A phenylalanine on a surface loop of the target, a bacterial reactive intermediate/imine deaminase, was the most distinctive residue of the site. Around it lay other loops rich in leucine, bordered by charged side chains.

Target sequence: MTTIEHLNSGKILPSTLPFSEAVKVGDTIYLSGQIGNIPGLLTLREGGIAAETGQMMENIRTSLEAHGCTMADLVKCTVFLRDMAEWASFNEVYQTYFEKGRYPARSALGSSGLAFDARVEMECIAVSPPR

The binder was an antibody Fv, with its heavy and light chains each numbered sequentially rather than by an antibody convention.

Starting design: VH: EVQLVQSGAEVKKPGSSVKVSCKASGGNFRQSLISWVRQAPGQGLEWMGVILPFFVFADYAQKFQGRVTITADESTSTAYMELSSLRSEDTAVYYCARRPGFRESSLRLYWGQGTLVTVSS VL: NFMLTQPHSVSESPGKTVTISCTRSSGSIGDKYVQWYQQRPGSAPTTVIYRDDKRPSGVPDRFSGSIDSSSNSASLTISGLKTEDEADYYCQSYDDNGLHMVFGGGTKLTVL

This is the structural model for those sequences.
């Protein structure tokens, strides 16, 4: 029997917003898109794409850890950029969060705009490891 | 330039409702938060609730839950606050306050001029 | 939830310095940024400090804000007091989720 759990840590964004932080289906965790907001504030980290990417990656780490996973459990990331000209700067920060040779699958694309006027948003899929 | 212009003063009877408007200019209305704050005569500022127009999402102070409805119309860049079942203690100046974005610099709020609502028999 | 506590009133002479405190009852004051508003009688509030210590354009540099983590408090300091500074002052911060605004009770500043 496949279980479905709606997961909300409350650590990143208000849990009263009309979406779950994550939904777990069996061993698979689907994270909502995360942005570079200061945890517990509706405020984006200043410092441009590099600062927003760093905070976003930390927010993803925090969300994963609240639900028993780590960054190493990520299998797919989908990246939305407000401006594709910022791709290289985004990527320099992104790659520091993973071991060489163990990157998750990835798509990255430009958008016409993002929630909160963010520069970057990333949604992820994780698979819970056996212990 | 960020500006907020509110609707005019209102006199209401107990048990009725009032709806105050707040027209915003400047910046991106969708990418802002608009709070409603009231001030009874001689009293401090009291937060009532907020709307996030991008999400069509409103949240309210517990004290006003069930009596207040906050809405927004993106096409006119206008937020509304409706307070029902009015009582004399609802007599106050009602302010809208806008965060024009989600950057740290946007924590600088902009305030409407205020709308006096008087509730009397 | 939490409260922000301010002195009810303060007074000081023109040219002097006054400090208005704002103490947070629970949770860390340093986590949620503090704003300060000035309100003159019959007028809407205006922002004089945001993000703990930043002044909006047009606010004189004699207004300053600070955070004291050890007392879990914020302070608004006004140096070189002028009679036009006579107003009510409110501190404000956000709740744990960053969505709800919380105001202090307000401080009446009298310039004698």
């Amino acid at each position: 029997m496949t279980t479905i759990e709606h997961l909300n840590s409350g650590k990143i964004l208000p849990s009263t917003l009309p979406f779950s932080e994550a939904v777990k289906v069996g061993d698979t965790i689907y994270l909502s898109g995360q942005i570079g907001n200061i945890p517990g504030l509706l405020t984006l980290r200043e410092g441009g794409i590099a600062a927003e990417t760093g905070q976003m990656m930390e927010n993803i780490r925090t969300s994963l850890e609240a639900h028993g996973c780590t960054m190493a459990d990520l299998v797919k990331c989908t990246v939305f950029l407000r401006d594709m000209a910022e791709w290289a700067s985004f990527n320099e920060v992104y790659q520091t969060y993973f071991e060489k040779g163990r990157y998750p699958a990835r798509s990255a694309l430009g958008s016409s705009g993002l929630a909160f006027d963010a520069r970057v948003e990333m949604e992820c899929i994780a698979v819970s490891p056996p212990r | 330039e960020v500006q907020l212009v509110q609707s005019g003063a209102e006199v209401k009877k107990p048990g009725s409702s009032v709806k105050v408007s707040c027209k915003a200019s400047g910046g991106n209305f969708r990418q802002s938060l608009i709070s409603w704050v009231r001030q009874a005569p001689g009293q401090g500022l009291e937060w009532m609730g907020v709307i996030l127009p991008f999400f069509v999402f409103a949240d309210y102070a517990q004290k006003f839950q069930g009596r207040v409805t906050i809405t927004a119309d993106e096409s006119t860049s206008t937020a509304y606050m409706e307070l029902s079942s009015l009582r004399s203690e609802d007599t106050a100046v009602y302010y809208c306050a806008r965060r024009p974005g989600f950057r740290e610099s946007s924590l600088r709020l902009y305030w409407g001029q205020g709308t006096l609502v008087t509730v009397s028999s | 939830n939490f409260m922000l506590t301010q002195p009810h009133s303060v007074s000081e002479s023109p040219g002097k310095t006054v400090t208005i405190s704002c103490t947070r009852s629970s949770g860390s004051i340093g986590d949620k940024y503090v704003q300060w508003y000035q309100q003159r009688p019959g007028s809407a509030p205006t922002t004089v400090i945001y993000r703990d210590d930043k002044r909006p354009s047009g606010v004189p540099d004699r207004f300053s804000g600070s955070i004291d983590s050890s007392s879990n408090s914020a302070s608004l300091t006004i140096s070189g007091l002028k009679t036009e500074d006579e107003a009510d002052y409110y501190c404000q911060s956000y709740d744990d989720n960053g969505l709800h605004m919380v105001f202090g009770g307000g401080t009446k500043l009298t310039v004698l």

All structures and outcomes described here came from a computational model, so they are plausible predictions that no experiment has checked. Each step made one or more swaps in the parent, meaning the best design up to that point. Binder residues are marked heavy or light.

## Step 1: heavy R99→Y/F102→S

Both swaps fell in CDR-H3. Heavy R99 hydrogen-bonded to target T43 and the backbone of target L42, while heavy F102 lay against target L42 and F116 and formed a backbone-to-backbone hydrogen bond with target L44.

The pair was predicted to be strongly deleterious and was dropped. The binder could no longer be placed reliably on the target, so there were no new contacts to interpret. Losing a hydrogen-bond donor and an aromatic anchor together probably explained this, though their shares could not be separated.

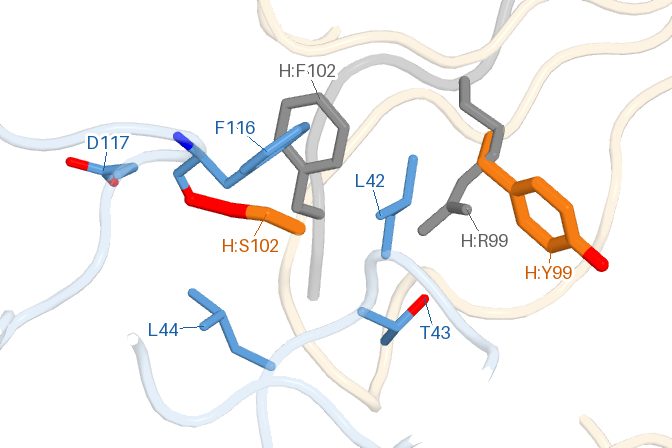
Heavy R99→Y/F102→S, with old side chains in gray, new ones in orange, and target L42, T43, L44, F116 and D117 in blue. Each close-up shows one of several predicted models, with close polar atoms joined by dashes; some don't hold up in repeat predictions, and the text doesn't count them.

## Step 2: light G98→P

Light G98, in CDR-L3, only grazed target G40, L41 and L42. Proline here was predicted to be beneficial, and this design became the parent.

The ring settled against those same residues and reached target P14. It probably supplied nonpolar surface that glycine lacked, and may also have stiffened the loop.

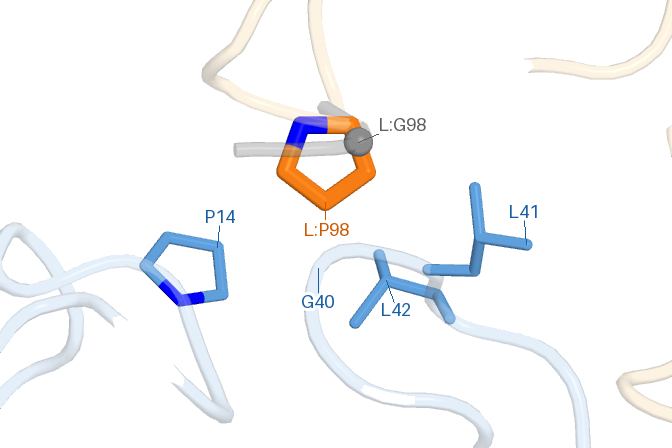
Light G98→P beside target P14, G40, L41 and L42.

## Step 3: heavy R103→N/S105→Y

In CDR-H3, heavy R103 formed a salt bridge with target E52, rested on target L44 and hydrogen-bonded to the backbone of target D117, but sat near the like charges of target R82 and R119. Heavy S105 brushed target E46.

The predicted effect was neutral, and the parent stayed. Heavy N103 scarcely reached target L44, and heavy Y105 found no lasting partner. Light Y33 took over from heavy E104 in packing against target T43. Relief from charge repulsion may have offset the lost bonds.

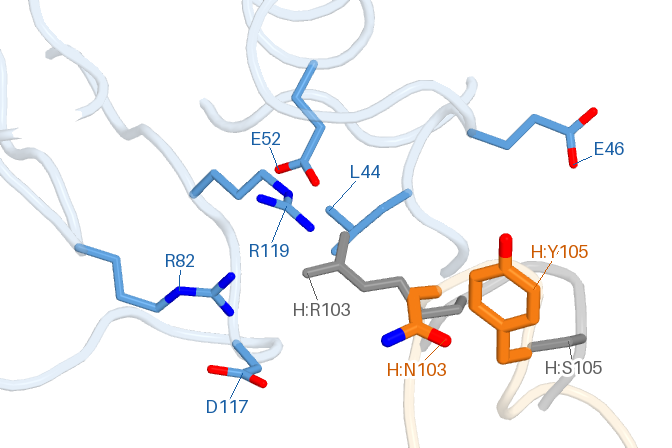
Heavy R103→N/S105→Y with target L44, E46, E52, R82, D117 and R119.

## Step 4: heavy R99→G

This swap removed the side chain that bonded to target T43 and the backbone of target L42. It was predicted to be deleterious and was not kept.

Glycine made no stable contact, and packing was also lost between heavy E104 and target T43 and between light P98 and target L41. A new salt bridge from heavy R103 to target D117 evidently did not compensate. Heavy R99 seemed to hold this target loop against the antibody.

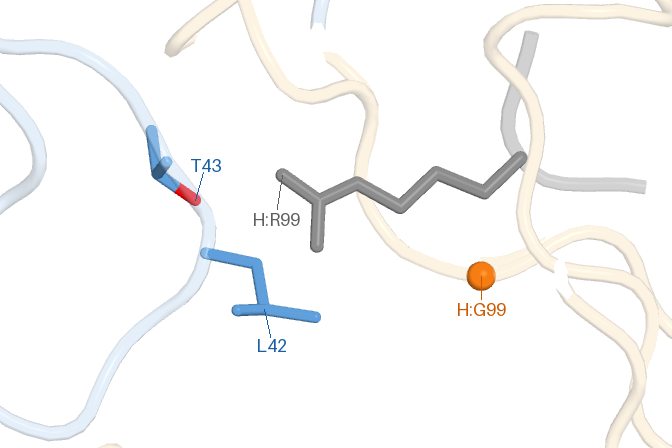
Heavy R99→G next to target L42 and T43.

## Step 5: heavy F102→Y

Tyrosine added a hydroxyl to the ring that lay against target L42 and F116. The model predicted a deleterious effect, so phenylalanine stayed.

Heavy Y102 kept the old contacts and added packing on target L44, so the contacts did not explain the result. One possibility was the cost of moving a polar group out of water into hydrophobic surroundings.

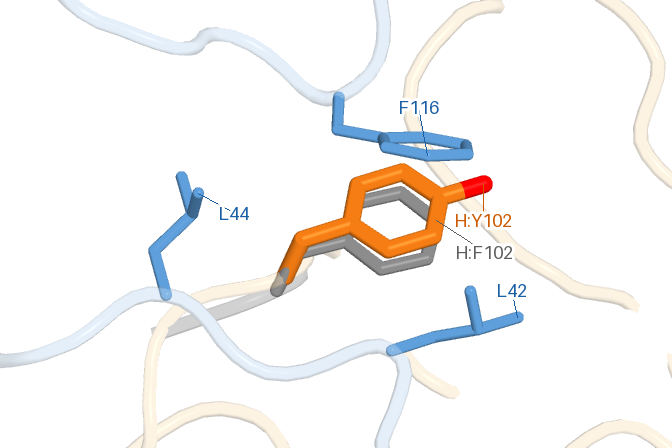
Heavy F102→Y among target L42, L44 and F116.

## Step 6: heavy Q31→Y

In the parent, heavy Q31 of CDR-H1 hydrogen-bonded to the backbone of target L114, F116 and D117, and leaned on the latter two. Its replacement was predicted to be deleterious and was discarded.

Tyrosine preserved the packing but none of the hydrogen bonds. A flexible amide, able both to donate and to accept, probably suited this exposed backbone better than a rigid ring.

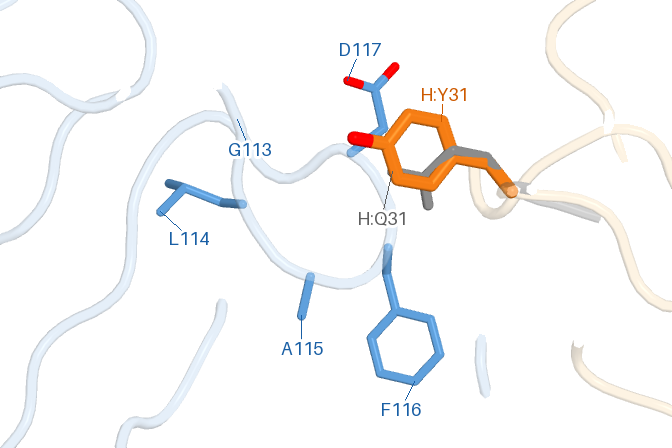
Heavy Q31→Y along target G113, L114, A115, F116 and D117.

## Step 7: light D52→V

Light D52, in CDR-L2, had no persistent contact with the target. Valine was predicted to be neutral, leaving the parent unchanged. It made no lasting contact either, which was probably why removing the charge mattered little.

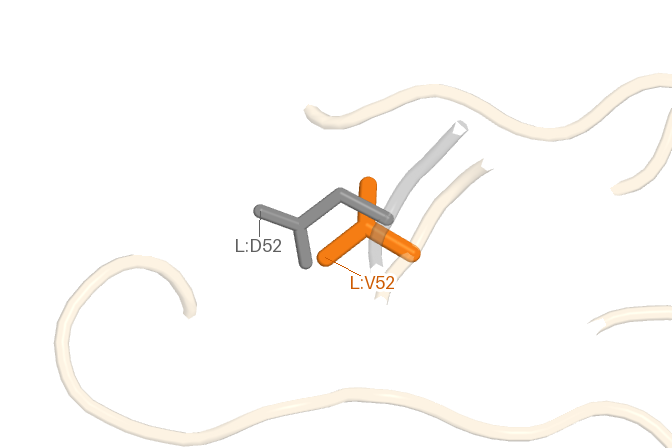
Light D52→V, with no target residue near enough to draw.

## Step 8: light P98→F

A large aromatic group replaced the proline that sat against target P14, G40, L41 and L42. The prediction was neutral, and proline was retained.

Phenylalanine still met target P14 and G40 but exchanged target L41 and L42 for I12 and L13, while light Y33 gained contact with target T43. One hydrophobic patch appeared to be worth about as much as the other.

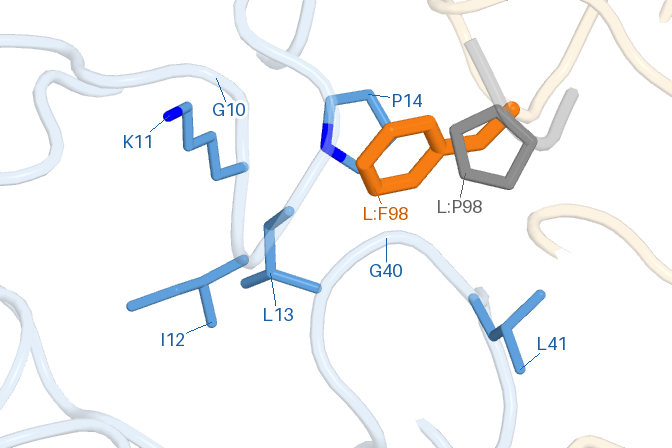
Light P98→F near target I12, L13, P14, G40 and L41.

## Step 9: light K32→L/P98→V

Light K32, in CDR-L1, donated a hydrogen bond to the backbone of target G40, and light P98 covered the same loop and target P14. Together, the swaps were predicted to be strongly deleterious, and neither was kept.

Leucine packed against target G40 and L41 without the bond, and valine only skimmed target P14 and G40. Farther away, CDR-H2 gained packing while heavy Q31 lost its bonds to target F116 and D117. This suggested that the whole binder had shifted, though neither swap could be blamed alone.

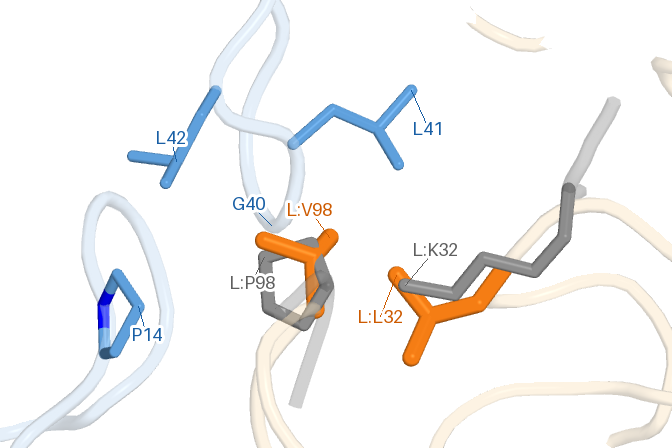
Light K32→L/P98→V with target P14, G40, L41 and L42.

## Step 10: light N97→S/P98→G

Light N97 lightly touched target P14 and T16. Its swap came with a return to glycine at light 98, removing the ring that met target P14 and G40 to L42. This combination was predicted to be neutral, and the parent stood.

Both new residues made only glancing contacts, while heavy F54 gained packing on target L114. Given step 2, a loss might have been expected. The serine or the new packing may have compensated, but the contacts did not settle the matter.

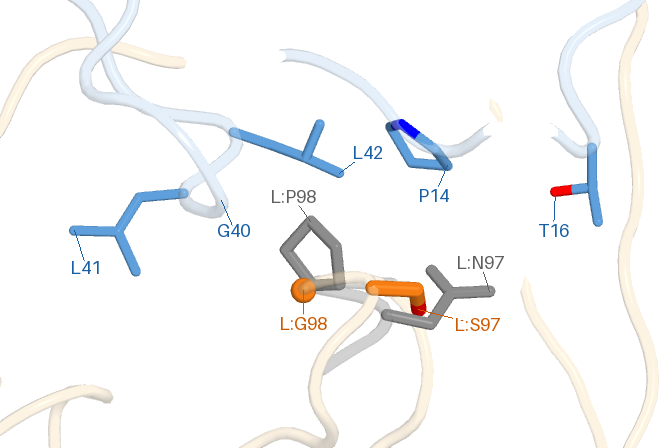
Light N97→S/P98→G beside target P14, T16, G40, L41 and L42.

## Step 11: light D31→W

Light D31 sat in CDR-L1, just within reach of target L41. Tryptophan was neutral in the prediction and was not carried forward.

Its contact was as marginal as the aspartate's, although neighboring light K32 now leaned on target L41. The large ring probably remained mostly in solvent.

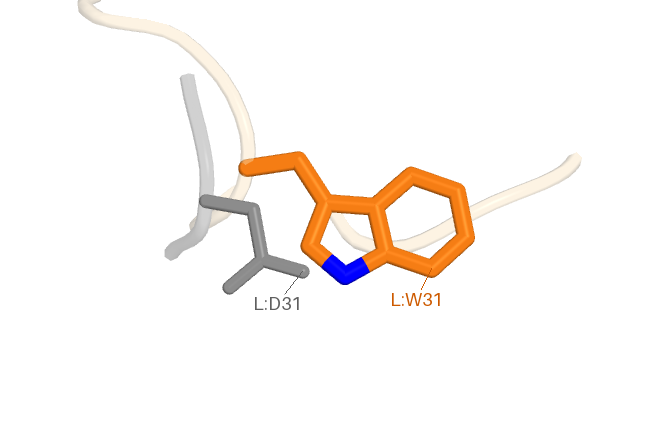
Light D31→W, with no target residue close enough to be shown.

## Step 12: light K32→R/N97→S

These swaps altered the lysine bonded to the backbone of target G40 and the asparagine that brushed target P14 and T16. A deleterious effect was predicted, and both were set aside.

Arginine kept the charge but lost the hydrogen bond, and serine had no steady partner. Packing of heavy E104 on target T43 and light P98 on target L41 also disappeared. Since the serine had been tolerated in step 10, arginine was the likelier cause, though it was not tested alone.

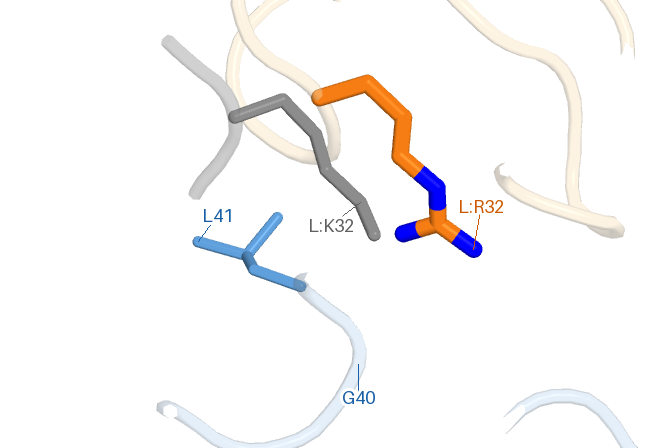
Light K32→R next to target G40 and L41.

## Step 13: heavy R103→L

Leucine replaced the arginine that linked target L44, E52 and D117 while lying near target R82 and R119. The swap was predicted to be deleterious, so arginine remained.

Leucine lost those interactions and merely grazed target T43 and E46. Removing the repulsion was therefore not enough by itself. The neutral result of step 3 may have depended on asparagine's polarity in these charged surroundings, or on the accompanying tyrosine.

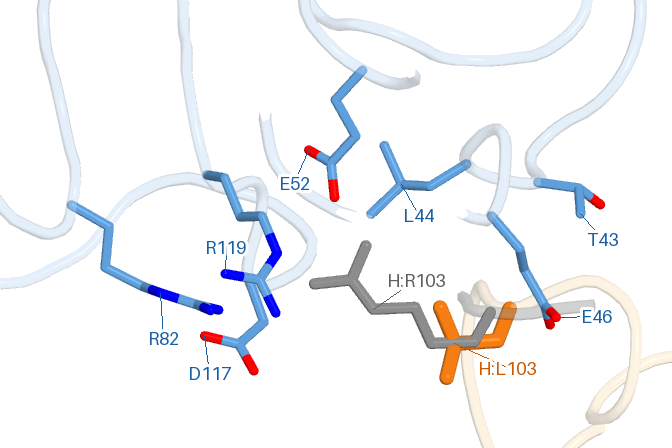
Heavy R103→L among target T43, L44, E46, E52, R82, D117 and R119.

## Step 14: heavy E104→A/L107→Y

In CDR-H3, heavy E104 lay against target I38, T43 and E46. Its backbone hydrogen-bonded to target E46, but the two negative side chains were close together. Heavy L107 hardly reached target T43.

The pair was predicted to be beneficial and gave the new parent. Alanine still touched target E46, and tyrosine both packed against and hydrogen-bonded to target T43, although light P98 lost its packing on target L41. Reduced repulsion, the new hydrogen bond, or both could have produced the gain.

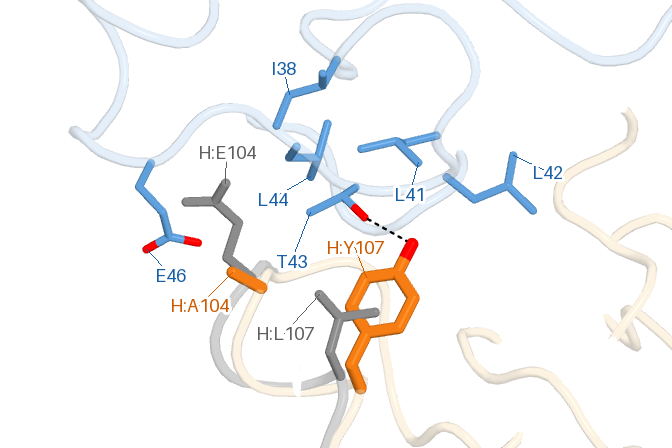
Heavy E104→A/L107→Y with target I38, L41, L42, T43, L44 and E46.

## Step 15: heavy R99→P

In the new parent, heavy R99 still bonded to target L42 and T43. Proline was predicted to be deleterious and was rejected.

It made no sustained contact, and heavy Y107 lost its hold on target T43. Extra packing by heavy L52 and light P98 did not make up the difference. As in step 4, the arginine appeared to support its neighbors' contacts as well as its own.

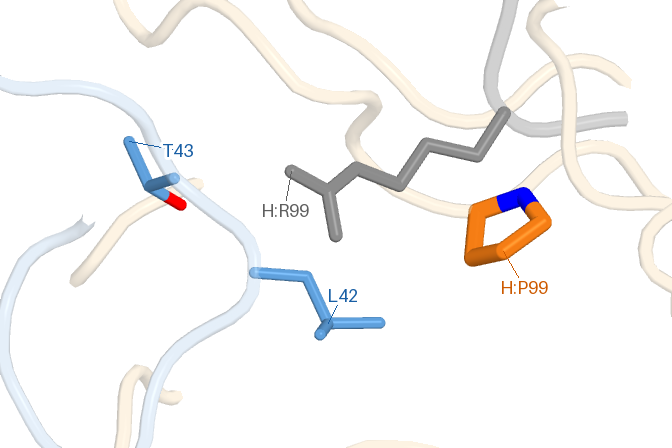
Heavy R99→P beside target L42 and T43.

## Step 16: heavy L52→Y/light L99→F

Heavy L52, in CDR-H2, only skimmed target L17 and F116, while light L99, in CDR-L3, rested on target P14 and L42. Making both aromatic was predicted to be beneficial, and both swaps were kept.

Heavy Y52 packed against target F116 and hydrogen-bonded to its backbone. Light F99 kept the leucine's contacts and extended to target L17 and F116. Heavy F54 and F55 also gained packing, whereas heavy Q31 released target F116 and heavy F57 released target T16. The larger rings probably filled spare room between the target's loops, though their separate contributions were unknown.

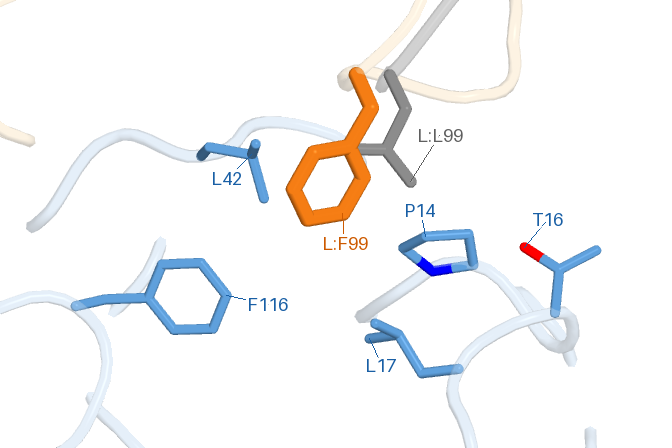
Light L99→F among target P14, T16, L17, L42 and F116.

## The resulting design

The best design carried heavy L52→Y/E104→A/L107→Y and light G98→P/L99→F. Together, these swaps were predicted to be strongly beneficial relative to the start, and the interface was modelled with confidence.

Final design: VH: EVQLVQSGAEVKKPGSSVKVSCKASGGNFRQSLISWVRQAPGQGLEWMGVIYPFFVFADYAQKFQGRVTITADESTSTAYMELSSLRSEDTAVYYCARRPGFRASSYRLYWGQGTLVTVSS VL: NFMLTQPHSVSESPGKTVTISCTRSSGSIGDKYVQWYQQRPGSAPTTVIYRDDKRPSGVPDRFSGSIDSSSNSASLTISGLKTEDEADYYCQSYDDNPFHMVFGGGTKLTVL

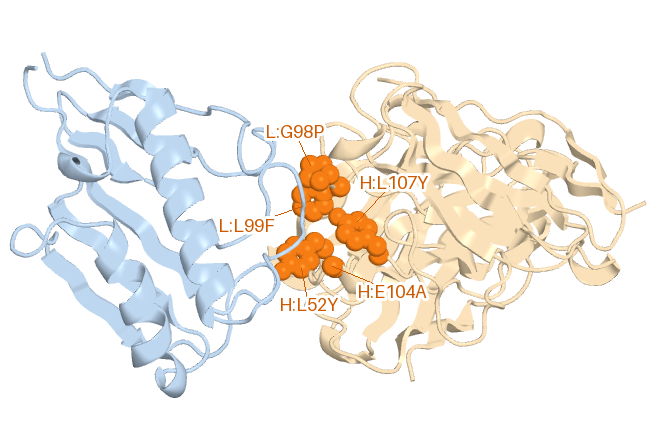
The whole final complex, with the target in pale blue, the binder in pale orange and the side chains that differ from the start as orange spheres.

The predictions favored aromatic side chains over the hydrophobic surface around target L17, L42 and F116: phenylalanine at heavy 102, and tyrosine at heavy 52 paired with phenylalanine at light 99. Heavy F54, F55 and F57 also packed in this region but were never varied. Proline suited light 98, although phenylalanine did about as well.

Along the target's exposed backbone, they favored well-placed hydrogen bonds from arginine at heavy 99, glutamine at heavy 31 and probably lysine at light 32. At the charged edge, they preferred arginine to leucine at heavy 103, facing target E52. They also favored a small, uncharged residue at heavy 104 beside target E46, combined with tyrosine at heavy 107 reaching target T43.

The changes to avoid, by these predictions, were giving up hydrogen bonds to the target's backbone without replacing them, and adding a hydroxyl to heavy F102. Hydrophobic swaps at the outlying light 31 and 52 offered no predicted gain.